Designing a nanobody against the ribonuclease P protein of Mycoplasmopsis synoviae

A surface that mixes charged and oily side chains poses an awkward problem: a binder has to cover the nonpolar parts without leaving the charges cut off from water or from a partner. The site on the target, the ribonuclease P protein component of Mycoplasmopsis synoviae, is such a surface. Its strands carry mostly hydrophobic residues, while the nearby helices and loops bring many lysines and arginines.

Target sequence: MKKQYRLRKNWEFDLVLKNKKFIANKYVIVYYKKASAFKVGITVPKKFANSVGRNYHKRQMKAIVHKMNLYNYPYEMVIIIRKNFINCNFLTKVIEIEKIFTQFKQQNEKIK

The starting binder, a nanobody (VHH) of 119 residues: QVQLVESGGGLVQPGGSLRLSCAASGRLFSSDELNWVRQPPGKGLEWVSGIFVAGGPSTYADSVEGRFTIIRDNDKKMVYLQMTSLKTEDTAVYYCARTSIFNDDFEYEGQGTQVTVSS

This is the structural model for those sequences.
């Protein structure tokens, strides 16, 4: 995932969280804010995984974001990984993350 | 900078209920999570439950899911832990702790509140 699509600074994450808009299921929480360009930050809490596990699940989430090709969406997002994401296989991750992003699009865009 | 002060602990019998309180003072950021952690006798810290300041679903350790409920009252700057169906293994000192997205080491300064579950 290219650097231009990453939230990096603490204040960038806080601006998204201050908007207090989110969608969630048992796999992730997605906080979001309308913006001129797409950026995403992905966090795996230490309480759910050690450093090796956190890197592993973060990379899997990055791959799913890439697969969904969200780079043209006018949103900044913070994705918080939940325990059920840690505890399932990659196929389930893909299915459930694609499902919640379909819900996001339906809620925030005109549906075709 | 935030200060977190715990209260509401006590002695209860197995199957009993108790509500812990955490009073927050100072500044909380939208990127903060407020957590309950506990230290059973002779053991290390164990995470219990968490809730984000920005809103969203609460989270629970497997050992307490279905029995404990974390509750946030932003107007009063309070976080609560409603405990039900208490077991002897729930005996611990309970702390209220802050984490953030960028530094999710538990930050706590209170002395905690003792919960003892004993017949």

Residues are numbered sequentially along each chain, not by an antibody scheme. Every structure and every statement about binding here comes from computation, not experiment.

In the starting model, the binder's F52, A54, P57 and I101 cover nonpolar target residues, including F13, L17, I29 and I80. The binder's E33 and D62 form salt bridges with target K47 and K83 respectively, and its D104 and D105 both pair with target K46. Each variant is made from the best design so far and compared with it.

The first variant, G56L, replaces a binder glycine that only grazes target F22 and Y31. Predicted affinity is much lower. The mutant cannot be placed reliably on the target, so there are no new contacts to read. Leucine may lack room, or the loop may need glycine's flexibility.

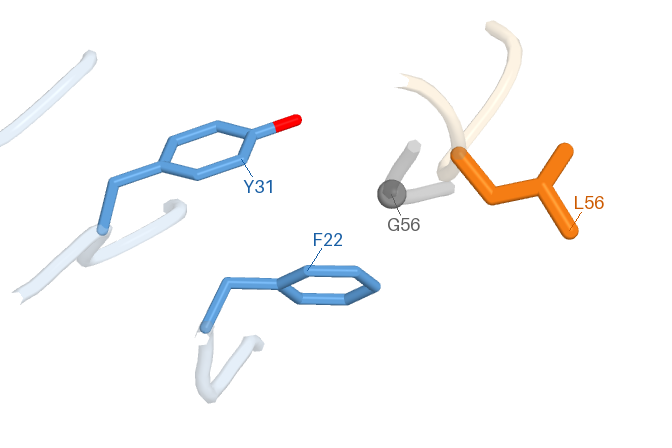
G56L beside target F22 and Y31, with the old side chain in gray, the new one in orange and target residues in blue. These views use one predicted model apiece and draw its polar contacts as dashes; the text follows the consensus of the predictions, so the two can differ.

F52Q puts an amide in place of a ring that rests on target I80. Predicted affinity is about the same, and the mutation is not kept. The glutamine makes only faint contact with target Y31 and I80, while binder S58 gains a backbone hydrogen bond to target R82. The ring seems dispensable, or its loss is offset elsewhere.

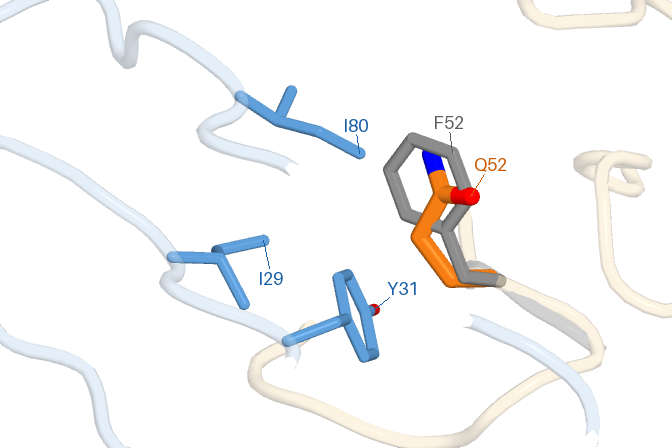
F52Q with target I29, Y31 and I80.

S31G and G55F come together. Binder S31 hydrogen-bonds to target D14 through side chain and backbone, and G55 has a backbone hydrogen bond to target Y31. This variant is expected to be a far weaker binder. No dependable complex emerges, and the effects of the two mutations cannot be separated.

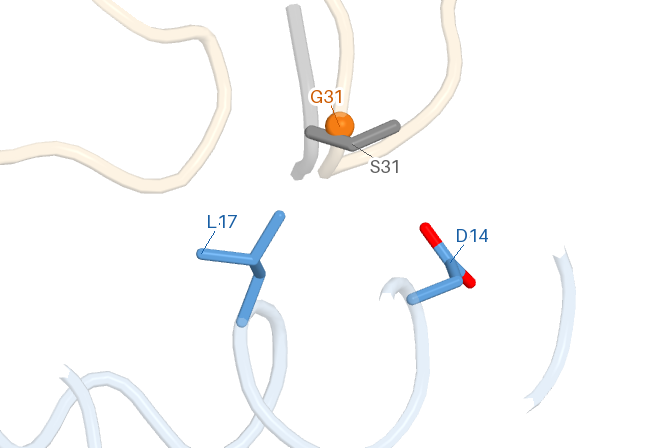
S31G with target D14 and L17.

S31N changes that same partner of target D14 on its own. Predicted affinity hardly moves, so serine stays. The asparagine merely brushes target D14 and L17, which suggests that the serine's hydrogen bonds are not essential.

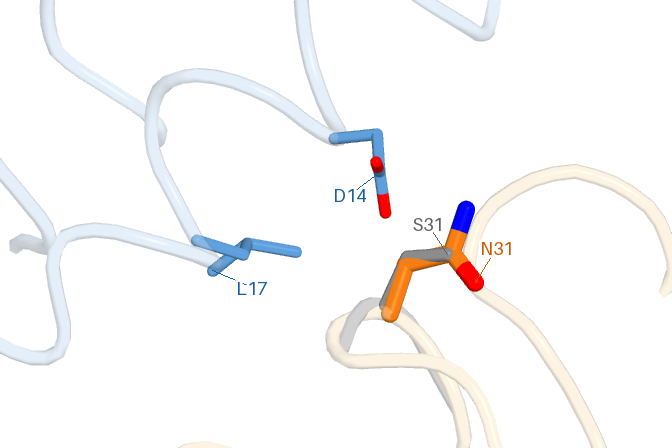
S31N with target D14 and L17.

G55N is paired with I101M, altering the glycine bonded to target Y31 and an isoleucine lying against target F13, L17, T43 and I80. Predicted affinity is lower. Yet the asparagine keeps the backbone bond and reaches target K20 and F22, and the methionine adds target V78. The contacts do not explain the loss, and neither mutation can be singled out.

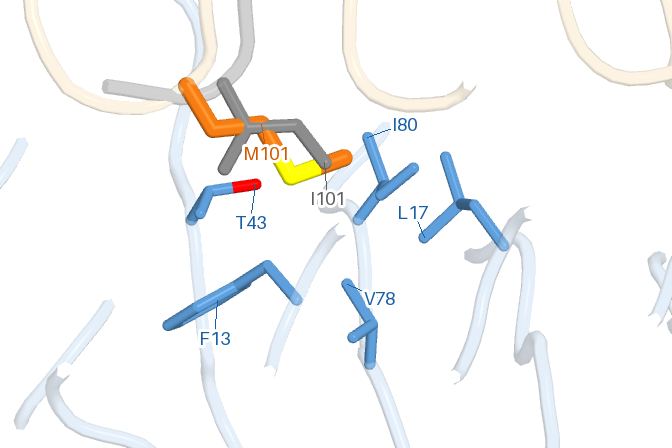
I101M among target F13, L17, T43, V78 and I80.

Another pair is S30I with G55L. Binder S30 has a backbone hydrogen bond to target D14 and touches L17 and K18, while G55 bonds to target Y31. Predicted affinity is essentially unchanged, and neither is adopted. The isoleucine lies against the same target residues without the hydrogen bond, and the leucine keeps its backbone bond and adds target F22. Position 55 can evidently hold a side chain, at least in this pairing.

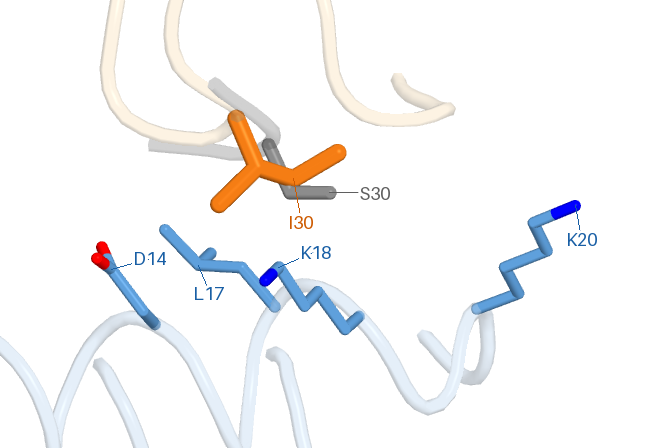
S30I with target D14, L17, K18 and K20.

D105E lengthens an acid that pairs with target K46. The variant is expected to bind about as well and is set aside. Glutamate makes the same salt bridge, so the exact reach of the charge seems unimportant.

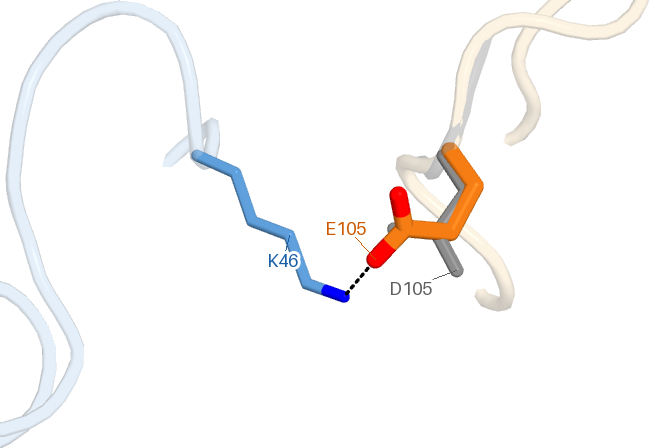
D105E with target K46.

P57I replaces a proline nestled against target A24, I29 and R82. A weaker binder is expected. The isoleucine touches target F22 and I29, and the backbone hydrogen bonds of binder S30, S31 and G55 give way to others at A54 and S58. Proline's rigid ring probably helps set how this loop sits on the target.

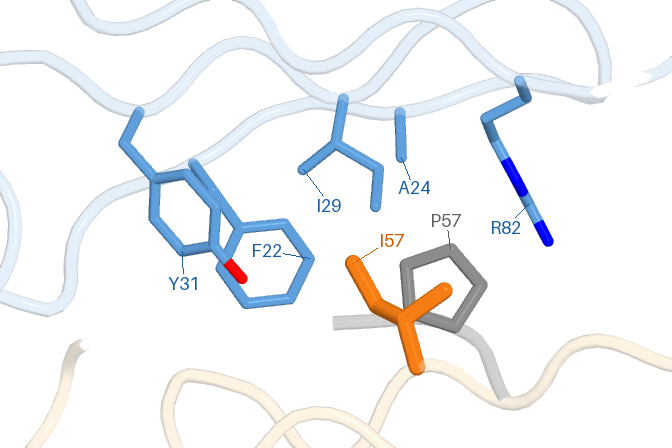
P57I with target F22, A24, I29, Y31 and R82.

E33W and A54F put aromatic rings in place of the acid paired with target K47 and an alanine touching target L17. Predicted affinity is far lower, and the model finds no convincing arrangement. A lost salt bridge, crowding or both could be responsible.

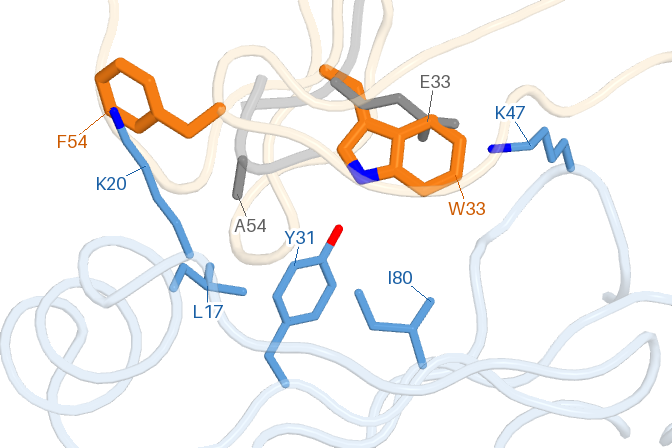
E33W and A54F with target L17, K20, Y31, K47 and I80.

F106Y adds a hydroxyl to a binder ring that has no lasting contact with the target. Predicted affinity stays level, and the starting design remains the best so far. The tyrosine does not engage the target either, which may be why it matters little.

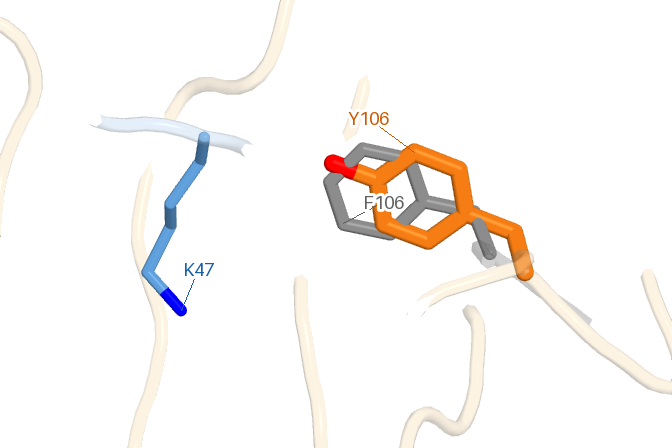
F106Y with target K47.

F102H changes a ring that lies against target K9, N10 and F13. Predicted affinity is higher, and this becomes the best design so far. Histidine still rests on N10 and F13 but also hydrogen-bonds to target D14 and to the side chain and backbone of N10. Binder S30 and S31 lose their backbone bonds to D14. A ring with polar nitrogens likely suits this partly polar helix better than a plain hydrocarbon.

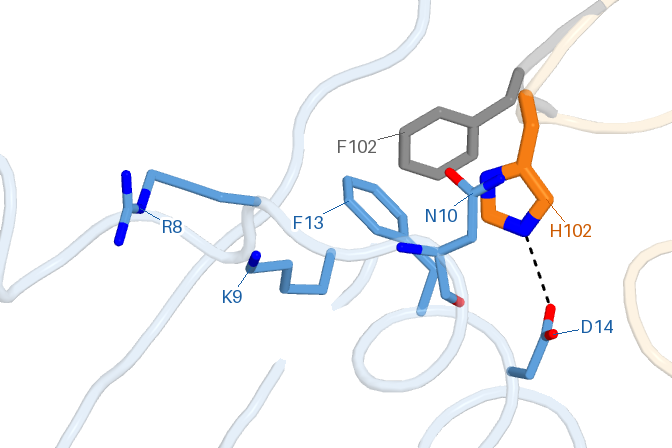
F102H with target R8, K9, N10, F13 and D14.

With H102 in place, N35Y enlarges a binder residue that just reaches target K47. The result is expected to be a much weaker binder. It has no trustworthy modelled complex, perhaps because tyrosine is too bulky here.

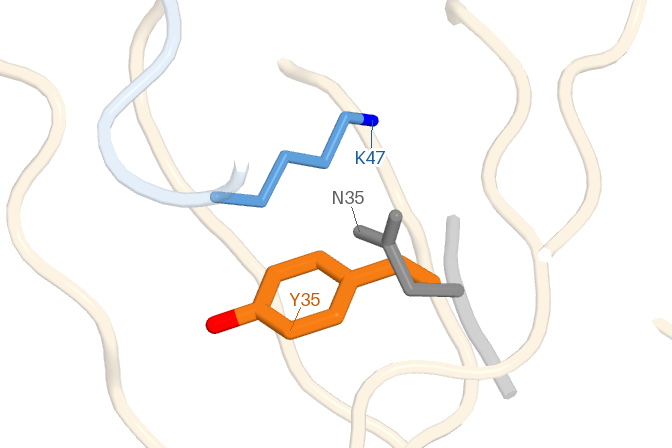
N35Y with target K47.

S30Q extends the serine that touches target L17 and K18. Predicted affinity is lower. Glutamine keeps those contacts, and positions 30 and 31 regain their backbone bonds to target D14, but binder H102 loses its bonds to D14 and the N10 backbone. The two binder loops may compete for D14, with histidine the more useful partner.

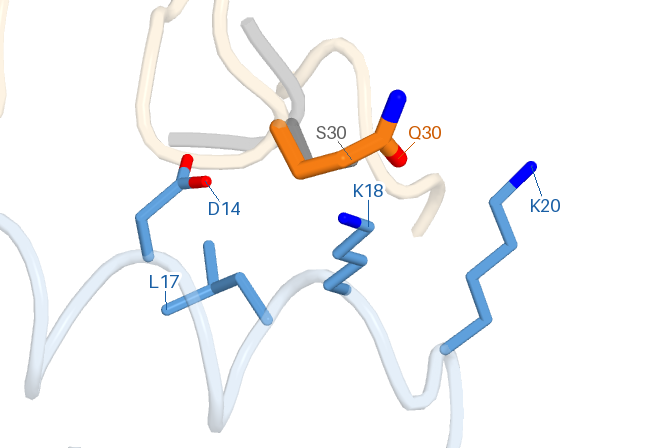
S30Q with target D14, L17, K18 and K20.

N35R puts arginine at the position that skims target K47. Predicted affinity is much lower. The new positive charge sits close to that lysine, and binder H102 again loses its bonds to target D14 and the N10 backbone. Repulsion is a likely contributor, although the tyrosine result suggests that size matters too.

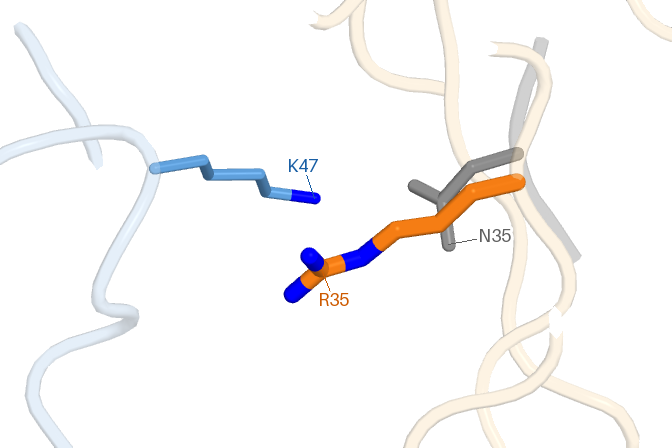
N35R with target K47.

F29S and S58T are made together. Binder F29 has no persistent target contact, and S58 lightly touches target R82. This variant is expected to be a stronger binder, and both mutations are carried forward. S29 still has no steady partner, while T58 makes a backbone hydrogen bond to R82. Serine made that bond in earlier variants that brought no gain, so the contacts leave the improvement unexplained, and neither mutation can take the credit alone.

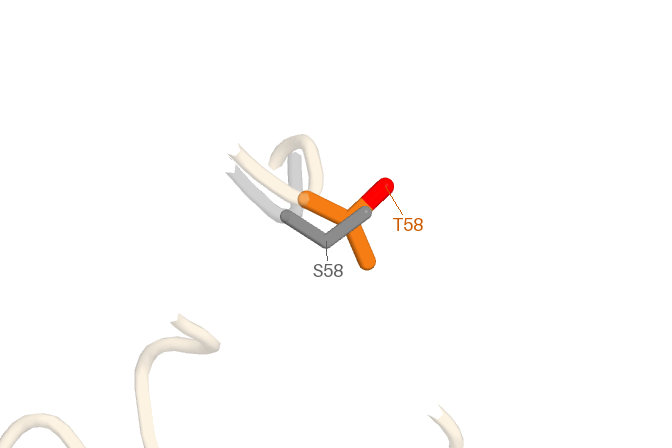
S58T, with no target residue near enough to be drawn.

D104W replaces an aspartate that lies against target K46 and hydrogen-bonds to its backbone. Predicted affinity is higher, and the mutation is kept. Tryptophan spreads over target T43, V44, P45, K46 and I80 and hydrogen-bonds to T43. Binder I101 and N103 gain backbone bonds to target T43 and K46 respectively. The indole probably covers surface that aspartate cannot reach, while binder D105 still answers the lysine's charge.

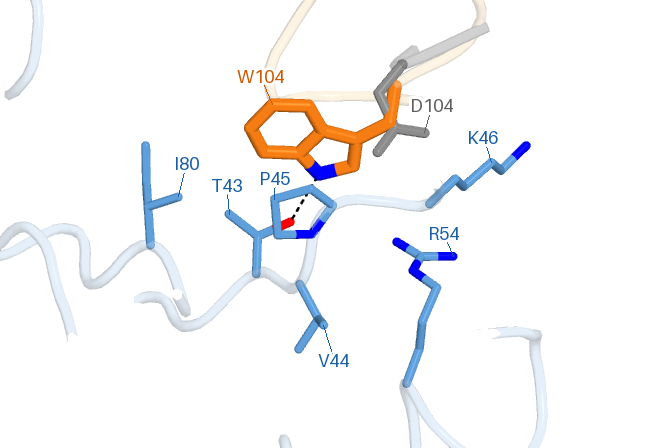
D104W with target T43, V44, P45, K46, R54 and I80.

S30Q is combined with A54F. Both original residues touch target L17, and the alanine also meets target Y31. A far weaker binder is expected, and the pair is dropped. The glutamine shifts to target D14 and the phenylalanine to target K20, so both leave L17. Small residues may fit better here, though this variant does not show how the loss divides between them.

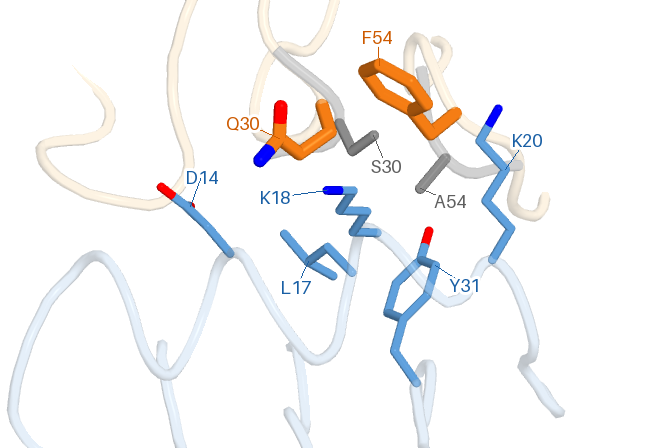
S30Q and A54F with target D14, L17, K18, K20 and Y31.

The best design overall carries F29S, S58T, F102H and D104W. Its predicted affinity is much higher than that of the start, and its interface is modelled with confidence.

Final sequence: QVQLVESGGGLVQPGGSLRLSCAASGRLSSSDELNWVRQPPGKGLEWVSGIFVAGGPTTYADSVEGRFTIIRDNDKKMVYLQMTSLKTEDTAVYYCARTSIHNWDFEYEGQGTQVTVSS

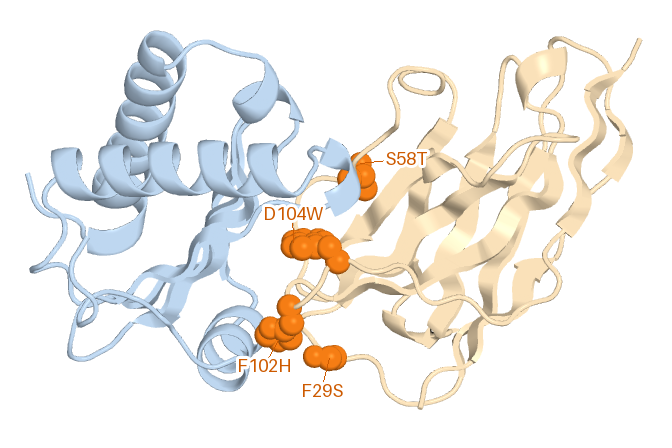
The whole final complex, with the target in pale blue, the binder in pale orange and the side chains that differ from the start as orange spheres.

Against this target, the predictions favor rings that both pack and hydrogen-bond: histidine at binder position 102, facing target N10, F13 and D14, and tryptophan at 104, along target T43 to K46. Binder I101, A54 and P57 supply compact nonpolar contacts, while position 52 also accepts glutamine. Acids at 33, 62 and 105 meet target K47, K83 and K46, with either acid serving at 105. Serine at 29 and threonine at 58 are favored as a pair.

The predictions argue against leucine in place of binder G56, isoleucine in place of P57, glutamine at 30, and bulky or positive side chains at 35. Phenylalanine at 54 is also suspect, though it appears only alongside other mutations.